Mutating a minibinder against a Haemophilus pseudouridine synthase

The target was pseudouridine synthase from Haemophilus, with this sequence: MALSNQKPKKKQGLIIGDMKKAREGAWKLCQTKENPAITRFESVSCEPNLRLFILKPQTGKTHQLRVAMKSLGSPILGDGLYGKNTEKIDRTYLHATQLEFDYLNNFISVTCLPSQGQFWIKPTVFEQIQVYLTKPFFIKIEISV

The starting binder was: QESEEDKEDKQEFLEAFRALAKVREDSGPNSKEDRQARRDFFKALKRFAKKNPEVRKIFFIFKFFFNNDVDFSLDQLKALLAIFERQ

Predicted complex (target, then binder):
């Protein structure tokens, strides 16, 4: 899950494109699709200028989620590399809410809500997180090797 | 069949994972100490994964999360550590 204080170009869908290195450790999303980063997403407004994003990456590229959010015009709140005016923000607002994988013939499922950060603890954000937790099935990160 | 080397690699991984959880609790995420503990964790995990395909999947999952600066809560790290210690 991520938070942003900027309105996205679209509220849900697919973000797809090749990624290339840019200046100072940053990455950028390209229009070419030779070996693309693929991120599916949904979002909801929690309050004016605060929106919750559910990110469902289908690939595992460096900065993929951070760049995907920037490409929507909605950089992750508190992201020092891709965001703006981050000096007043207490943390980066990108959290792994659900992690599911197989290990030694056991299916491991760990769900943990964000509990720290001035924007995570807001009642308007918590309420929308609860709405998403009642929806059928979050898509897990799955990296094939 | 688990070799003596595999048991040692697993033990080193668990120790590095415990160290990461402790540093996260003491110093928070992305501190200087957290970045060092994360490097030690990946070194131990990579060694453990070298001969264990199931562990390689776990290596790539954790690498993806840290490469995206994805936050794991302290409770989540402790829950994962407890699961790995039972295996």
């Amino acid at each position: 899950m991520a938070l942003s204080n900027q309105k996205p170009k679209k509220k849900q869908g697919l973000i797809i494109g090749d990624m290339k290195k840019a200046r100072e450790g940053a990455w950028k999303l390209c229009q070419t699709k030779e070996n693309p980063a693929i991120t599916r997403f949904e979002s909801v407004s929690c309050e004016p200028n605060l929106r919750l994003f559910i990110l469902k990456p289908q690939t595992g590229k460096t900065h993929q989620l951070r760049v995907a959010m920037k490409s929507l015009g909605s950089p992750i709140l508190g992201d020092g590399l891709y965001g703006k005016n981050t000096e007043k923000i207490d943390r980066t607002y990108l959290h792994a809410t659900q992690l599911e994988f197989d290990y030694l013939n056991n299916f491991i499922s760990v769900t943990c809500l964000p509990s720290q950060g001035q924007f995570w603890i807001k009642p308007t954000v918590f309420e929308q997180i609860q709405v998403y937790l009642t929806k059928p099935f979050f898509i897990k990160i799955e990296i094939s090797v | 069949q688990e070799s003596e080397e595999d048991k040692e690699d697993k033990q080193e991984f668990l120790e590095a994972f415990r160290a990461l959880a402790k540093v996260r609790e003491d110093s928070g995420p992305n501190s200087k100490e957290d970045r060092q503990a994360r490097r030690d964790f990946f070194k131990a995990l990579k060694r453990f994964a070298k001969k264990n395909p199931e562990v390689r999947k776990i290596f790539f999952i954790f690498k993806f999360f840290f490469n995206n600066d994805v936050d794991f809560s302290l409770d989540q790290l402790k829950a994962l550590l407890a699961i790995f210690e039972r295996q």

Nothing was measured experimentally; all structures and binding effects are computational predictions.

The first candidate carried K57D in the binder's third helix and D69K in the following loop. The starting design had no reliable placement, so neither old residue had known contacts. Predicted binding showed a gain, and this became the working design. Lys69 lay against the target's Arg66, and Asp57 near its Asp102. Both pairs put like charges together, so the contacts did not explain the gain.

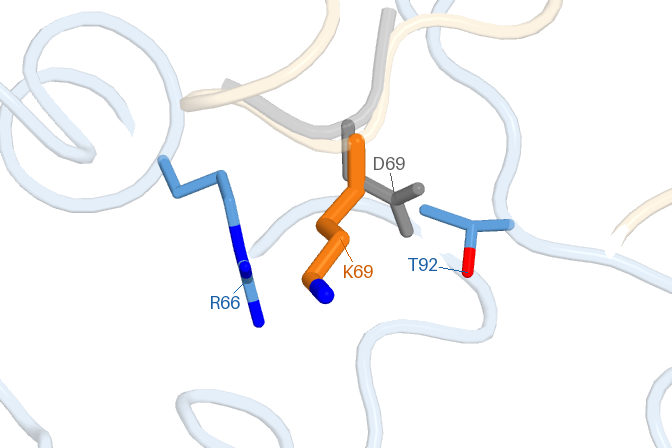
D69K beside the target's Arg66 and Thr92, with the old side chain gray, the new one orange and target residues blue. In every panel, a dashed line is a polar contact in that particular model; the text follows the consensus of the predictions, so the two can differ.

Next came D57Q and F64H. Asp57 had neighbored the target's Asp102, while Phe64, also in the third helix, had rested against its Pro57, Gly60, Gln64, Leu65 and Ile141. In silico, the pair lowered affinity, and the binder's placement became uncertain. Histidine may have been too polar for that largely nonpolar patch.

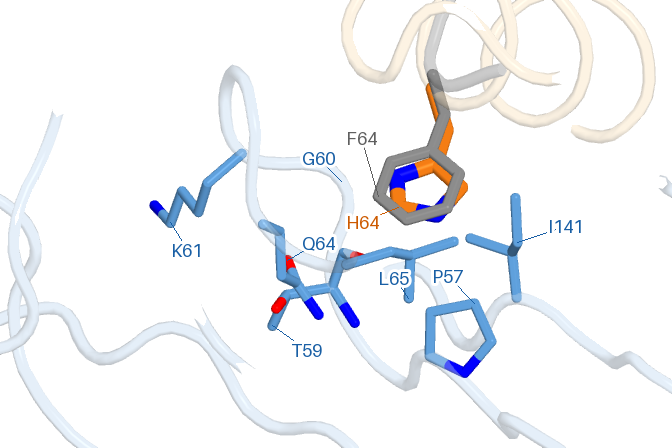
F64H with the target's Pro57, Gly60, Gln64, Leu65 and Ile141.

L14Q and A79I altered the first and fourth helices, at residues without steady target contacts. Predicted binding held about level, and the working design stayed. Gln14 grazed the target's Tyr103 and Ile79 met its Val110, but the binder's Leu80 lost Val110, so contacts may merely have been traded.

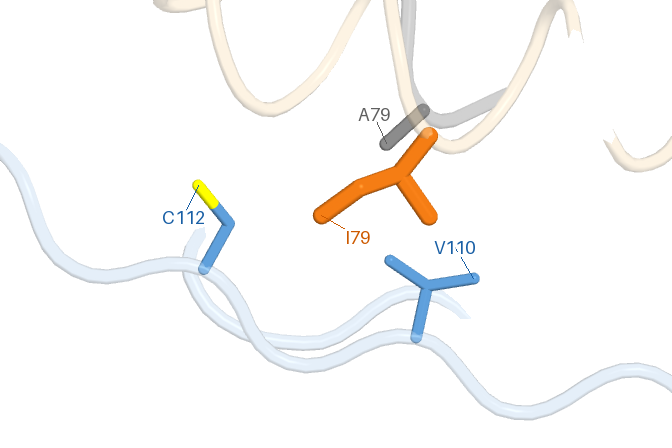
A79I with the target's Val110 and Cys112.

Another candidate combined F13I, I61E, Q76Y and I83F. Phe13 had brushed the target's Tyr103, Ile61 had touched its Phe101 and Ile83 its Ile108; Gln76 had contacted its Cys112 and hydrogen-bonded to its Ala96 backbone. Binding was predicted to be poorer, with no dependable pose. Glutamate beside an aromatic ring, or crowding by the larger side chains, could have been responsible.

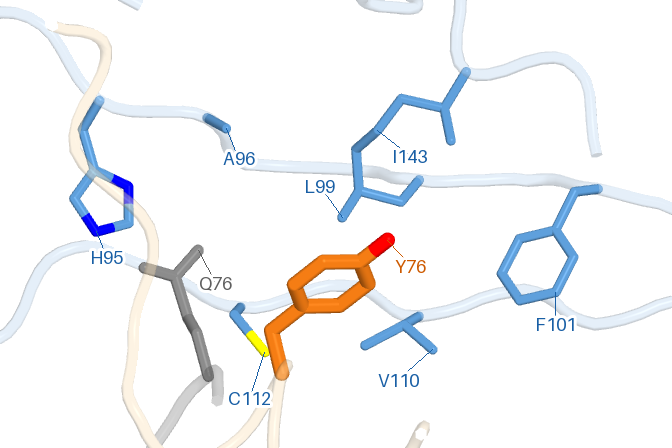
Q76Y with the target's Ala96, Leu99, Val110 and Cys112.

F64L, F72I and F84R replaced phenylalanines: Phe64 on the target's Pro57 patch, Phe72 on its Ala96, and Phe84 on its Phe101 and Tyr103. The model expected binding to fall sharply and could not place the binder reliably. Lost aromatic packing was a plausible cause, though no single mutation could be blamed.

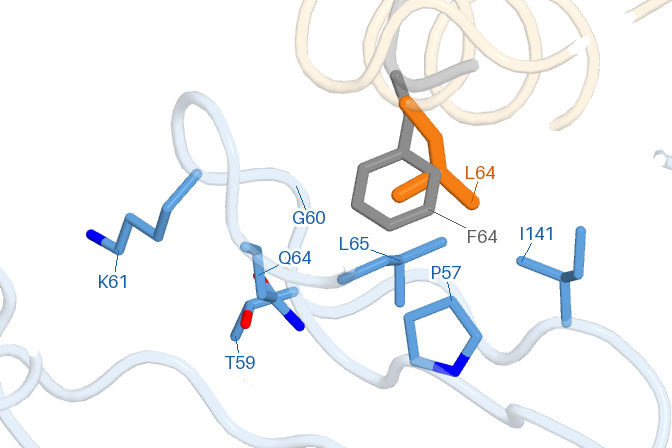
F64L with the target's Pro57, Gly60, Leu65 and Ile141.

D71G was paired with Q76E. The loop residue Asp71 had formed a salt bridge with the target's Arg91 and a backbone hydrogen bond with its Leu94; Gln76 had bonded to its Ala96 backbone. The candidate came out behind the working design in predicted binding, without a settled pose. Glycine cannot form a salt bridge, and glutamate lacks glutamine's side-chain hydrogen-bond donor, so either might have mattered.

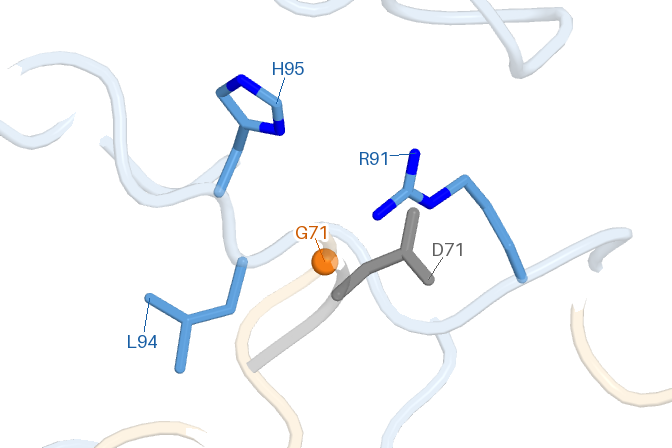
D71G with the target's Arg91, Leu94 and His95.

V55E, D57S and F64P all lay in the third helix. Val55 had touched the target's Tyr103 and Leu104, Asp57 had been near its Asp102, and Phe64 had covered its Pro57 patch. The result was a large loss in predicted binding, and the pose was unresolved. Proline probably disturbed the helix besides removing the ring, while glutamate put charge at a hydrophobic contact.

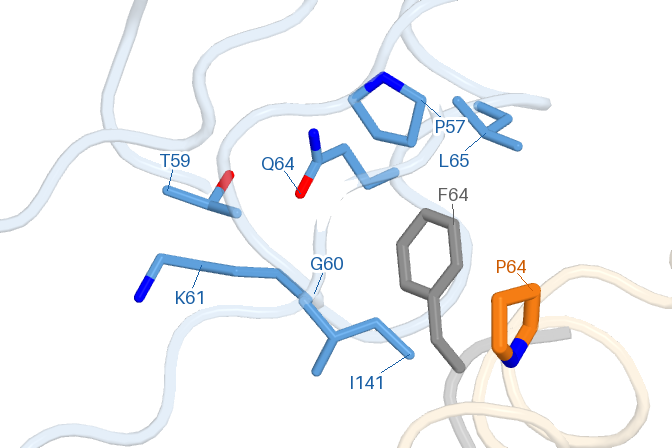
F64P with the target's Pro57, Gly60, Leu65 and Ile141.

N68I and D71E followed. Asn68, ending the third helix, had touched the target's His63 and Leu65 and hydrogen-bonded to its Gln64 and Leu65 backbone; Asp71 had paired with its Arg91. Computed affinity dropped steeply, and no clear pose emerged. Branched isoleucine may have fitted the helix end badly, or glutamate's extra length may have misplaced the charge.

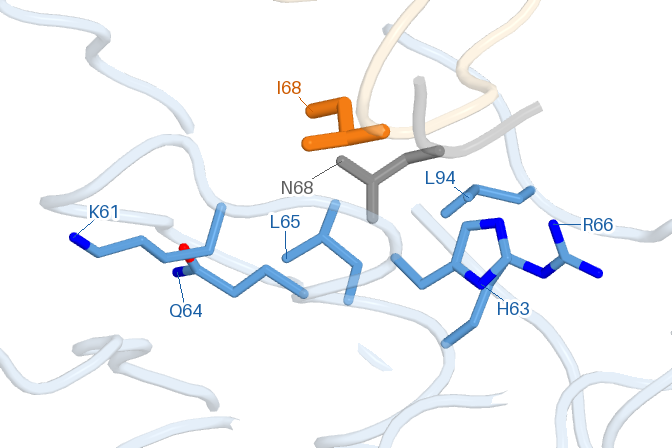
N68I with the target's His63, Gln64, Leu65 and Arg66.

I61K, N68G and Q76M replaced the isoleucine on the target's Phe101, the asparagine bonded to its Gln64 and Leu65, and the glutamine bonded to its Ala96. Predicted binding improved, and all three were carried forward. Lys61 lay on the target's Leu99 and hydrogen-bonded to its Glu100 backbone, while Met76 settled among its Gln98, Leu99, Val110 and Cys112. Flexible, nonpolar methionine plausibly suited that site better than tyrosine or glutamate. Gly68 only skimmed the target, so Asn68's hydrogen bonds were apparently dispensable.

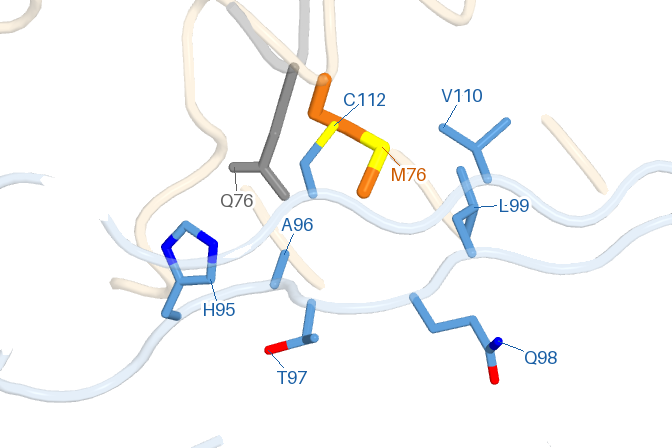
Q76M with the target's Gln98, Leu99, Val110 and Cys112.

E2F and F72I changed loop residues: Glu2 had no lasting contact, and Phe72 now touched the target's Ala96 and Leu99. Binding was predicted to be better, making this the working design. Phe2 reached the target's Leu104, while Ile72 scarcely met its Ala96. The added hydrophobic contact may have helped, and F72I, earlier part of a losing candidate, was evidently tolerable here.

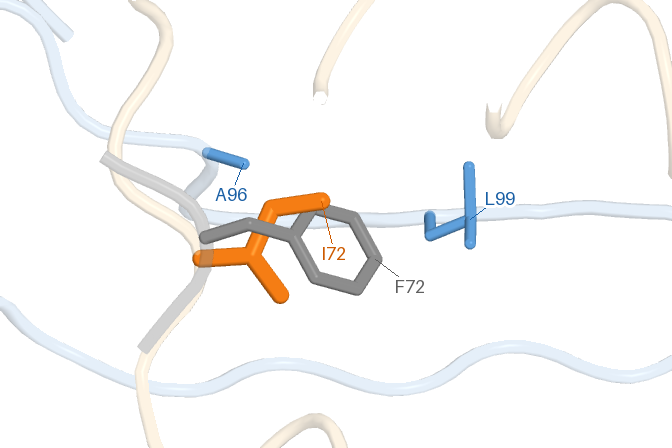
F72I with the target's Ala96 and Leu99.

I58A and F65L shrank third-helix side chains. Ile58 had leaned on the target's Phe101 and Tyr103, and Phe65 on its Ala96 and Leu99. The model expected binding to rise, and both were kept. Ala58 retained Phe101 and Leu65 retained Leu99, while the binder's Phe48 and Val55 gained the target's Tyr103. Smaller side chains perhaps let the helix seat better.

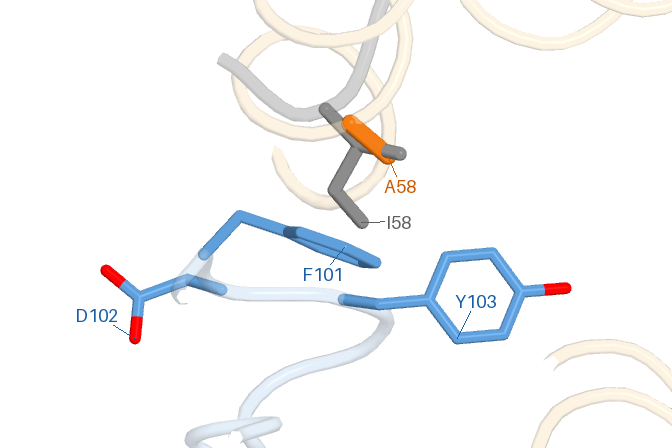
I58A with the target's Phe101, Asp102 and Tyr103.

E54P and A58R altered the same helix. Glu54 had contacted the target's Leu104, including a backbone-to-backbone hydrogen bond, and Ala58 had touched its Phe101. Predicted binding fell far behind the working design. Arg58 made a salt bridge with the target's Asp102, but the pose shifted, Pro54 lost steady contact, and the binder's Asp57 lost its bond to the Asp102 backbone. Proline's missing amide hydrogen or arginine's bulk could have disrupted the fit.

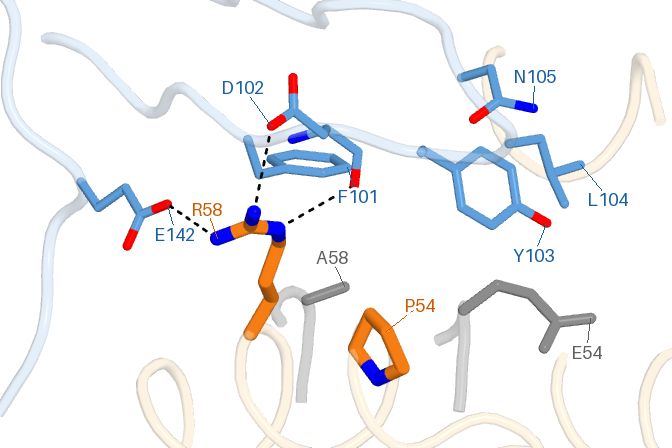
A58R and E54P with the target's Phe101, Asp102, Tyr103 and Leu104.

E54F, K69F and Q87T came next. Glu54 had bonded to the target's Leu104, Lys69 had sat near its Arg66, and the terminal Gln87 had touched its Tyr103 and hydrogen-bonded to its Asn106. The outcome was a large predicted loss. Phe54 kept the backbone bond and Phe69 met the target's Leu65, Leu94, His95 and Ala96, but the pose moved. The binder's Val70 lost the target's Leu94 and His95, and Thr87 lacked the Asn106 bond. The new rings may have displaced better contacts.

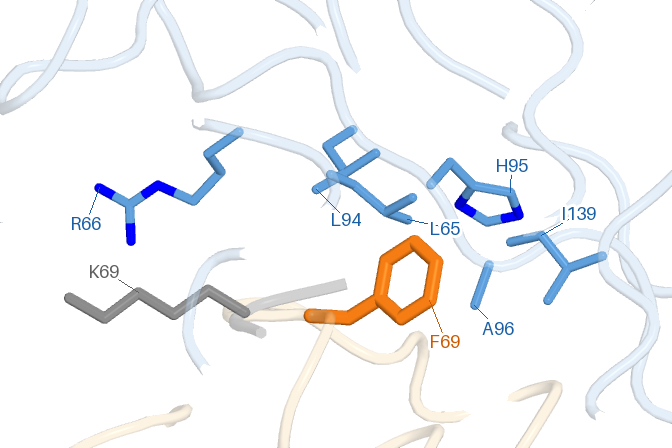
K69F with the target's Leu65, Leu94, His95 and Ala96.

F2R, N67I and Q87N replaced the phenylalanine on the target's Leu104, an asparagine grazing its His63, and the glutamine bonded to its Asn106. In silico, affinity declined. Ile67 found the target's Thr62, but Arg2 made no steady contact, and the binder's Glu54 lost its backbone bond. Asn87 touched the target's Tyr103 and Leu104, yet was perhaps too short to bond with Asn106.

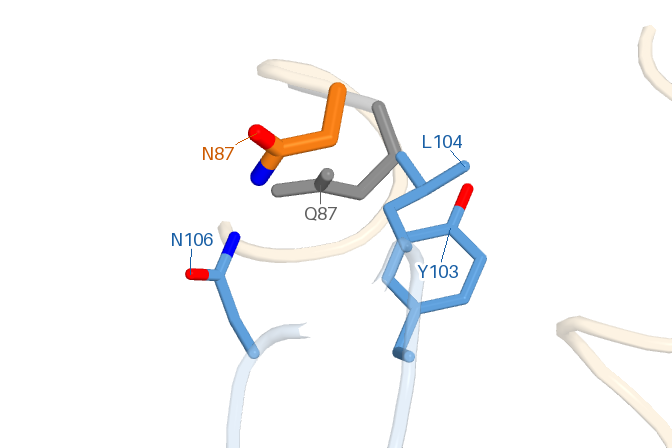
Q87N with the target's Tyr103, Leu104 and Asn106.

F13S, E15A, E54A and F60R were made together. Phe13 had touched the target's Tyr103 and Glu54 its Leu104; Glu15 and Phe60 had no regular partners. Predicted binding improved, and all four entered the working design. Ser13 and Ala15 made no steady contact, and Arg60 only brushed the target's Ile143 and Val145. Ala54 preserved the backbone bond, and the binder's Lys10 and Phe48 gained the target's Leu104. Trimming side chains may have made room around that residue.

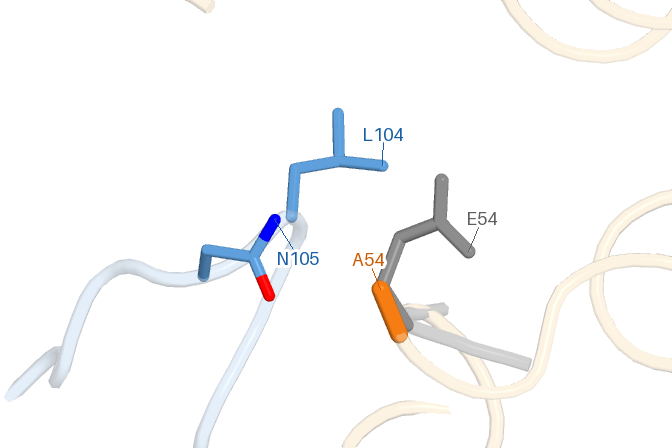
E54A with the target's Leu104 and Asn105.

L14I changed a residue without steady contacts, and the accompanying F48W changed a second-helix residue resting on the target's Tyr103 and Leu104. Binding was predicted to be much poorer. Ile14 still made no contact, Trp48 kept only Tyr103, and the binder's Lys10 also lost Leu104. Tryptophan was possibly too large.

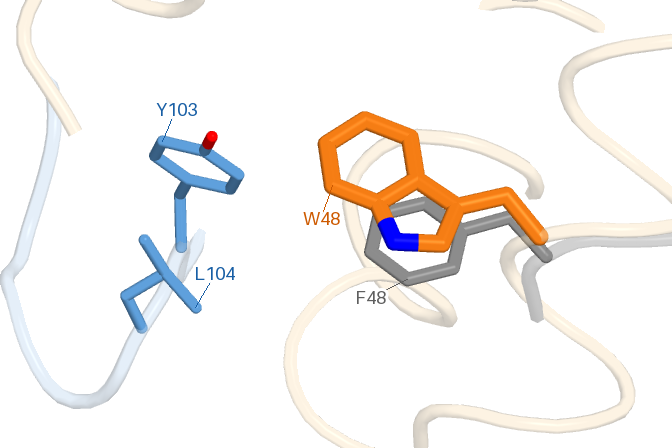
F48W with the target's Tyr103 and Leu104.

G28E, at a loop glycine without steady contacts, was combined with F48W, again replacing the ring on the target's Tyr103 and Leu104. The model expected binding to fall steeply. Glu28 just reached the target's Arg91 and Trp48 only grazed its Tyr103, while the binder's Lys10 contact and Ala54 backbone bond with Leu104 disappeared. Two large losses sharing F48W implicated tryptophan, although it was never tried alone.

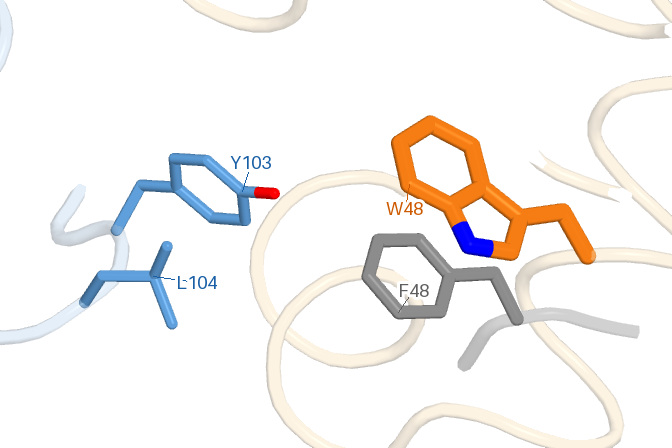
F48W with the target's Tyr103 and Leu104.

The best design overall carried E2F, F13S, E15A, E54A, K57D, I58A, F60R, I61K, F65L, N68G, D69K, F72I and Q76M. It had a confidently modelled interface and far better predicted binding than the start: QFSEEDKEDKQESLAAFRALAKVREDSGPNSKEDRQARRDFFKALKRFAKKNPAVRDAFRKFKFLFNGKVDISLDMLKALLAIFERQ

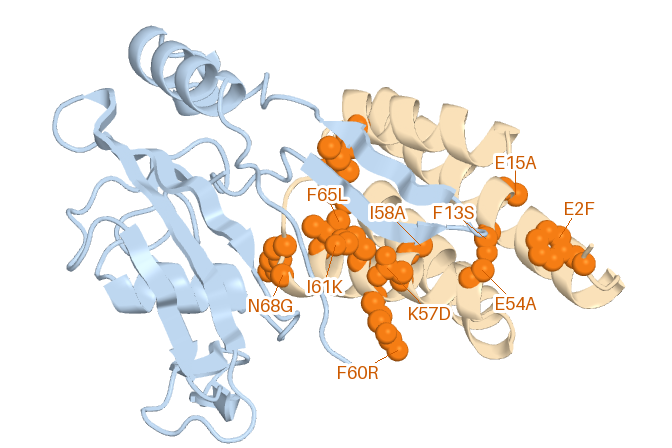
The final complex, with the target pale blue, the binder pale orange and mutated side chains as orange spheres.

The predictions favored hydrophobic cover for the target's Phe101, Tyr103 and Leu104, supplied by the binder's Phe2, Phe48, Val55, Leu80 and Phe84, with small alanines at 54 and 58. Nonpolar Leu65, Met76 and Ile83 suited the target's surface at Leu99, Ile108, Val110 and Cys112, and aromatic Phe64 suited the patch around its Pro57.

The favored polar contacts mostly involved the target's backbone: binder Ala54 bonded to Leu104, Asp57 to Asp102, Lys61 to Glu100 and Ile141, and Asp71 to Leu94 and Ala96. Asp71 also paired with the target's Arg91, and Gln87 with its Asn106.

Because mutations always came in groups, individual preferences remained inferences. The predictions argued against tryptophan at binder position 48, proline in the third helix, bulky residues at 54 and 58, and replacing Phe64, Asp71 or Gln87. They gave little support for adding a salt bridge or a ring at the cost of shifting the pose.